Q: The target is Transcriptional Coactivator p15 (PC4) from Microvirga lotononidis: MEDSSIIATIGKNSLEEVRVTFNKYKGSHLLDVRTFSAFAGEDKQATKKGISLKVEKLPELIAALQTAQAEAARLGLLEGGAA

The starting minibinder is: MNVKEIIKKIIKLIKKIIAGGGLSLDEEDEQILILINLAYKLVKSKKTKKKVRKIFNKMANVDDDDKKKKVKIAKKLIKVLKKYLKSQ

Folding the sequences together gives this model.
């Protein structure tokens, strides 16, 4: 189990959420974005559904996600745009 | 309404969800996980509780788009619950 603090949380449903954390593994600092799920009223547990990237890749990930957001807007997949 | 009847209804609901094509909708996935949690609370056998916990963990770890694996795990839960009912 990785010992890290939660940087951000994105809700999925009543039992699941996505967590953004930094983890250290074999001397590398990793960005982790991962689904956590709750069983029987217990604290949410990490699932295998997620990604880990070296933290140095974070600027590239942000740029990719911004490109995805622009494409989603162009396709009309985002609500509330005034454009 | 008794525990056996509730477990039979859980089995019917899971069958209905997987028969609807096993869609990867977040709502259907949430419904299955809720039903597994409810089954866990209702079965009394330590042996059966352990099996249900393992099934939950498998289901929670299946890729969202892997319909075939979700159906396989759901059928395993149905089998576990039917066997539990026979032992009651």

All structures and changes in binding described here are predictions, not measurements.

What happens in the first step, the binder mutation N37->G?

A: It is expected to hurt. N37, in helix 2, lies against target F39 and hydrogen-bonds to the backbone of target A40. Glycine only grazes them and tends to destabilize helices, which probably outweighs a new contact from binder K41 to A40.

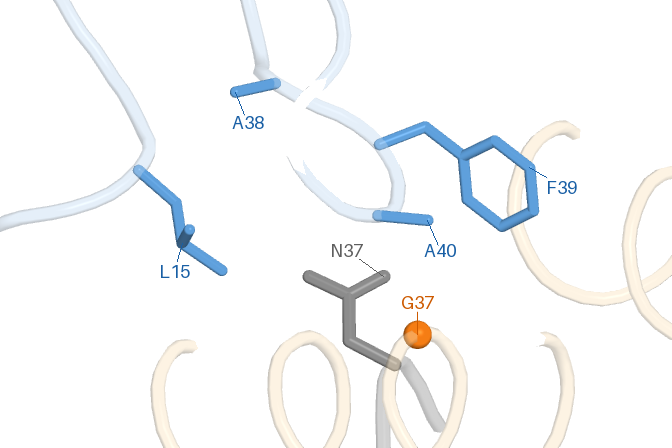
N37->G beside target L15, A38, F39 and A40, with the old side chain gray, the new one orange and target residues blue. Throughout, dashed lines are the polar contacts of just the one model drawn; the discussion ignores those that don't recur across predictions.

Q: And N61->P?

A: The binder is far less likely to bind, by the model. N61, in helix 3, touches target T47 and K48 and hydrogen-bonds to the K48 backbone. With proline, the binder cannot be placed reliably, perhaps because the ring distorts the helix.

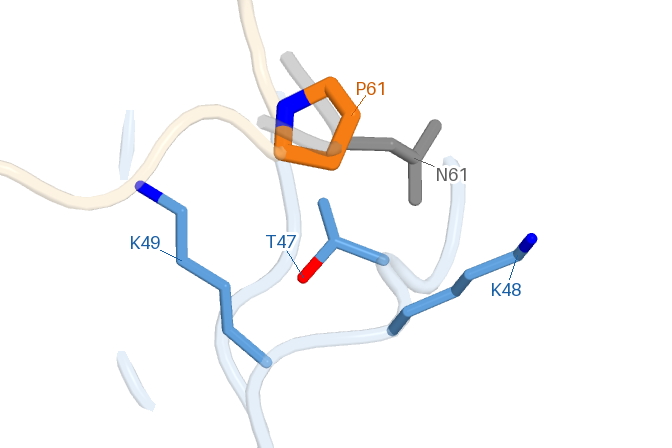
N61->P with target T47, K48 and K49.

Q: What about D63->Y?

A: Predicted binding is about the same. This loop aspartate only brushes target K49, while tyrosine rests against both K48 and K49. Binder K69 also comes close to K48, and that repulsion may cancel any gain.

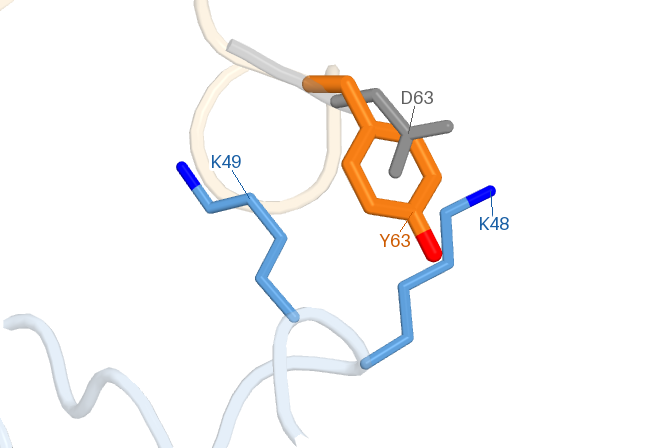
D63->Y with target K48 and K49.

Q: How does Y40->K fare?

A: It is expected to hurt. Y40, in helix 2, covers target F39 and A40, and lysine keeps only F39. A flexible, charged chain may be a poor neighbor for that hydrophobic ring.

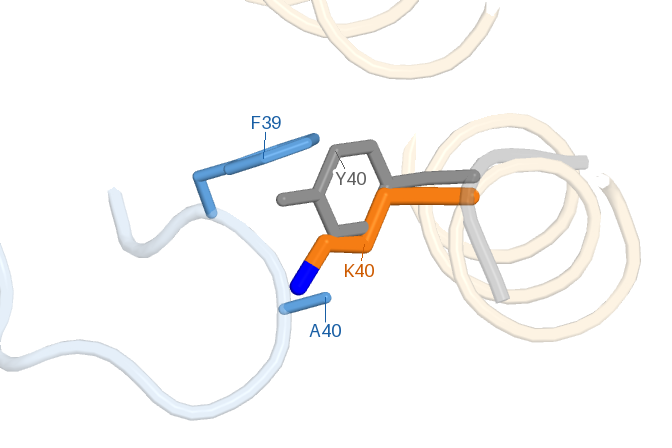
Y40->K with target F39 and A40.

Q: What does D29->N do?

A: It makes binding more likely, by the model, and becomes the running best. D29, in helix 2, has no lasting contact with the target, while asparagine lightly touches target E16. Removing a negative charge near that glutamate plausibly helps, even though binder D64 now sits close to E16.

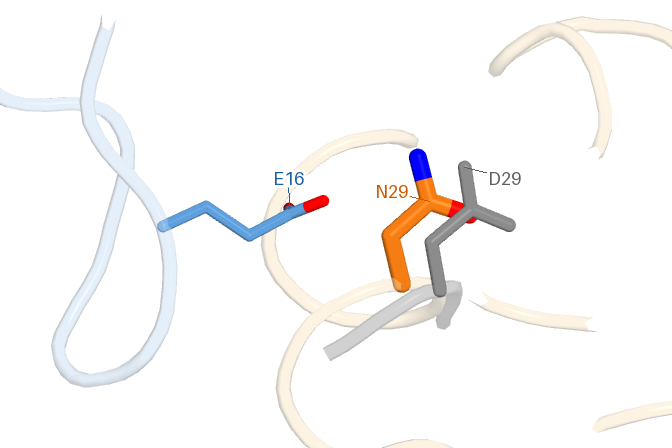
D29->N with target E16.

Q: And E30->L?

A: This is expected to hurt. E30, in helix 2, lies against target N13 and hydrogen-bonds to both the side chain and backbone of target S14. Leucine touches N13 and L15 but cannot make those bonds, the likely cost.

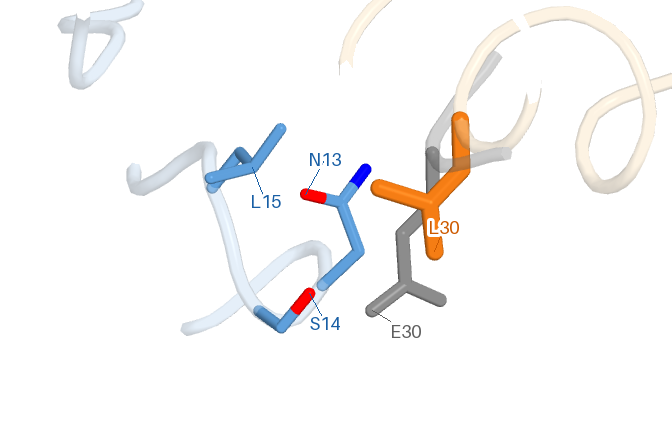
E30->L with target N13, S14 and L15.

Q: What comes of D64->W?

A: The model makes it less likely to bind. D64, in a loop, forms salt bridges with target K12 and K49. Tryptophan finds no stable contact, and binder L33 loses target E16. The two lysines appear to favor an acidic partner.

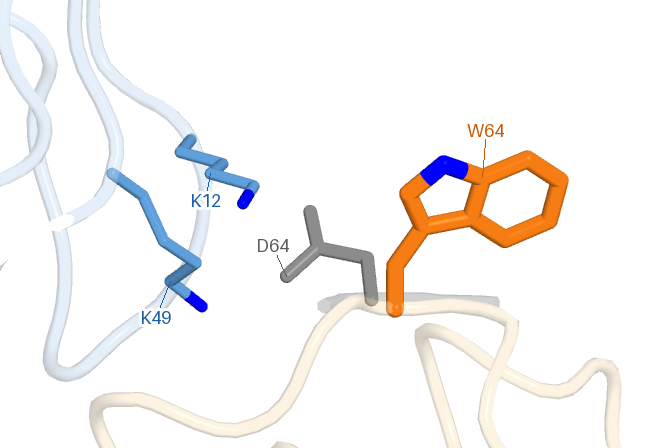
D64->W with target K12 and K49.

Q: How about L81->I?

A: It is expected to help, and joins D29->N in the running best. Neither side chain, in helix 4, holds a contact with the target. Elsewhere, binder D26 gains a salt bridge with target K12 and a backbone hydrogen bond to target N13, while binder N37 stops resting against target A40. A shift in how the helices fit together could be responsible.

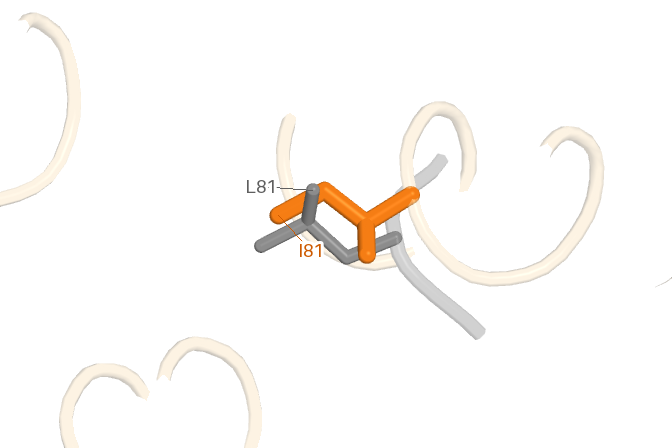
L81->I, with no target residue close enough to draw.

Q: And F56->H?

A: Predicted binding hardly moves. F56, in helix 3, lies across target S37, A38 and F39. Histidine keeps F39 and hydrogen-bonds to S37, perhaps offsetting losses that include binder I34's contact with target L15. The running best keeps phenylalanine.

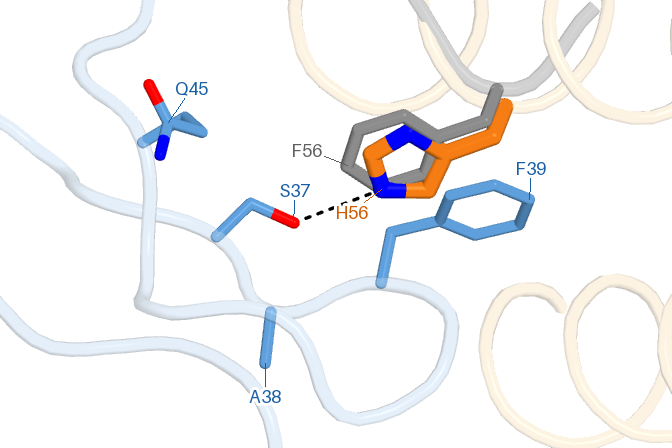
F56->H with target S37, A38, F39 and Q45.

Q: What does I36->L do?

A: It is expected to hurt a great deal. Both side chains, in helix 2, only skim target F39, so the local contact does not explain it. Further along the helix, binder D26 loses its bonds to target K12 and N13, and binder N29 loses a hydrogen bond to target E16. Leucine's different branching may reposition the helix.

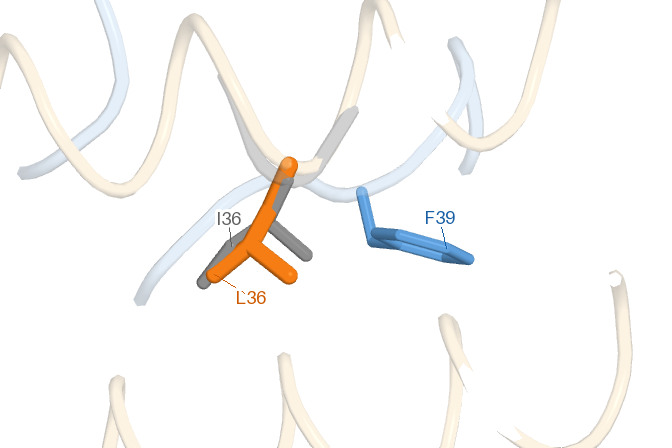
I36->L with target F39.

Q: What about R53->K?

A: Binding becomes less likely, by the model. R53, in helix 3, rests against target F39 and forms a salt bridge with target E42. Lysine keeps F39 but loses the bridge, and binder L33 loses target L15. Arginine's longer reach and broader charged group seem to matter.

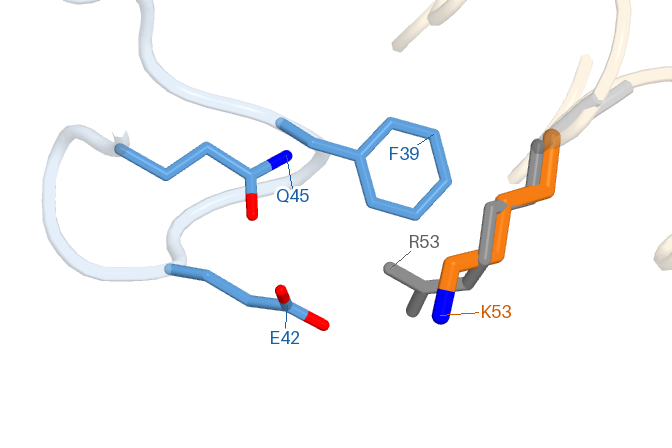
R53->K with target F39, E42 and Q45.

Q: And E30->D?

A: No real change is predicted. Aspartate keeps the contact with target N13 and both hydrogen bonds to S14, though binder L33 loses target L15. Taken with the leucine result, this suggests hydrogen bonding matters more here than length. E30 stays.

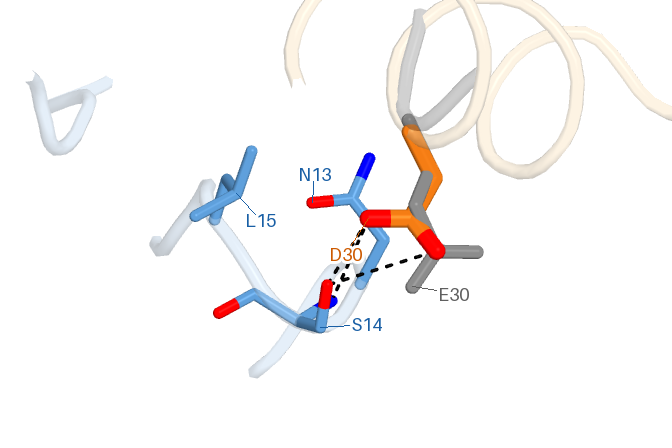
E30->D with target N13, S14 and L15.

Q: How does D26->A fare?

A: It is about as likely to bind, by the model. Alanine, in helix 2, gives up the salt bridge with target K12 but keeps the backbone hydrogen bond to target N13. It also removes a negative charge near target E16, which may compensate. D26 stays.

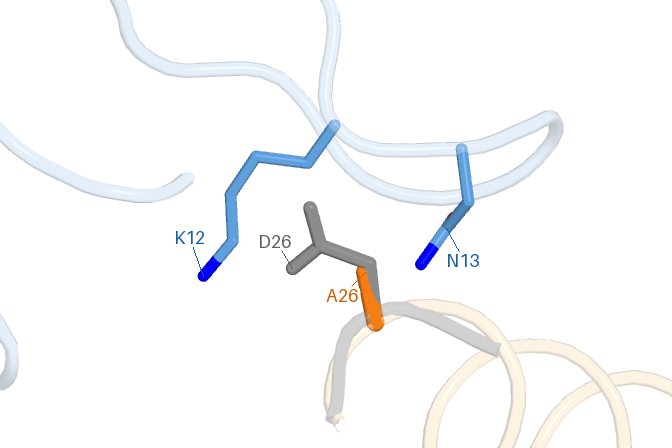
D26->A with target K12 and N13.

Q: What happens with Y40->N?

A: It is expected to help, and enters the running best. Asparagine keeps target F39 and loses A40, while binder I36 and V52 now settle against F39. Binder I34 and N61 lose target L15 and T47, respectively. Lysine also lost A40, so that loss does not separate the two outcomes. A small, neutral side chain may let its neighbors close around the ring.

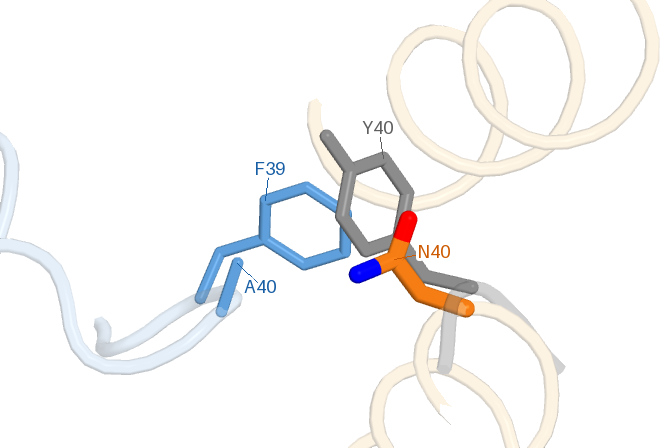
Y40->N with target F39 and A40.

Q: And I73->V?

A: The prediction is essentially unchanged. Neither side chain, in helix 4, engages the target, and trimming a methyl group seems to be tolerated. I73 stays.

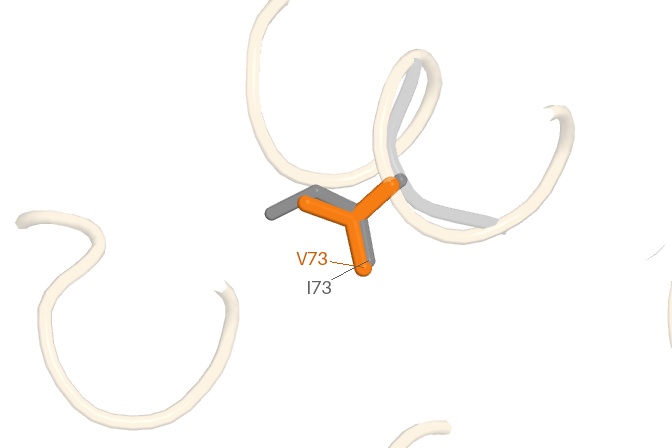
I73->V, with no target residue close enough to draw.

Q: What about D26->Y?

A: This mutation is expected to hurt. Tyrosine still touches target K12 and keeps the backbone bond to N13, but loses the salt bridge. Binder N29 loses target E16, and target L15 trades binder L33 for I34. Since alanine lost the same bridge without penalty, tyrosine's bulk is the likelier cause.

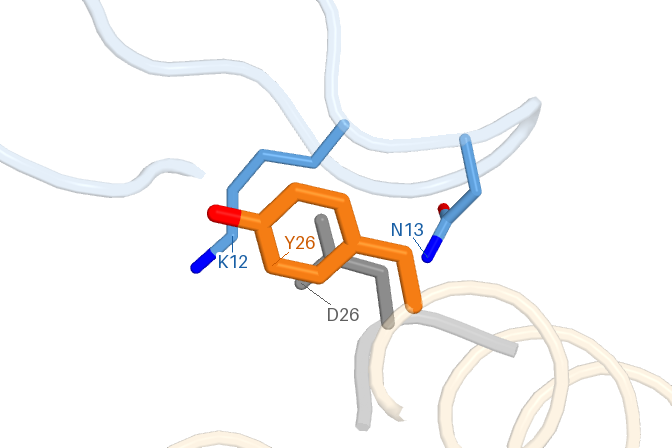
D26->Y with target K12 and N13.

Q: Which design is best overall?

A: The one carrying D29->N + Y40->N + L81->I. By the model, it is far more likely to bind than the starting design, and its interface is predicted with confidence.

Its sequence is: MNVKEIIKKIIKLIKKIIAGGGLSLDEENEQILILINLANKLVKSKKTKKKVRKIFNKMANVDDDDKKKKVKIAKKLIKVIKKYLKSQ

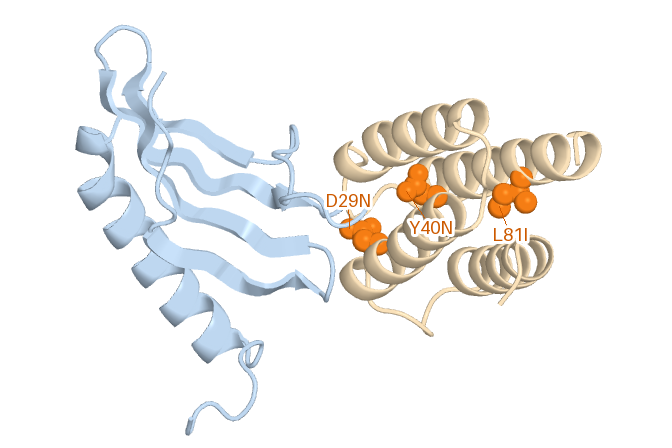
The final complex, with the target pale blue, the binder pale orange and side chains that differ from the start as orange spheres.

Q: What does this target want from a binder?

A: The predictions favor enclosing target F39, here with binder I36, N37, N40, V52, R53 and F56. Within that group they prefer isoleucine to leucine at 36, asparagine to glycine at 37, and asparagine to tyrosine or lysine at 40. Arginine at 53 reaches target E42, and either phenylalanine or histidine serves at 56.

Along target K12 to E16, they favor a small residue at binder position 26, neutral asparagine at 29 facing E16, and glutamate or aspartate at 30 to hydrogen-bond with S14. Binder L33 covers target L15 and E16, though it was never varied. On the target's K48 and K49 loop, binder A60, N61 and V62 supply hydrogen bonds, while acidic D64 bridges target K12 and K49.

The predictions argue against proline at binder position 61, bulky aromatics at 26 or 64, and a hydrophobic replacement at 30. They also suggest caution with conservative swaps: exchanging leucine and isoleucine is expected to help at 81 and hurt greatly at 36, although neither position touches the target much when mutated.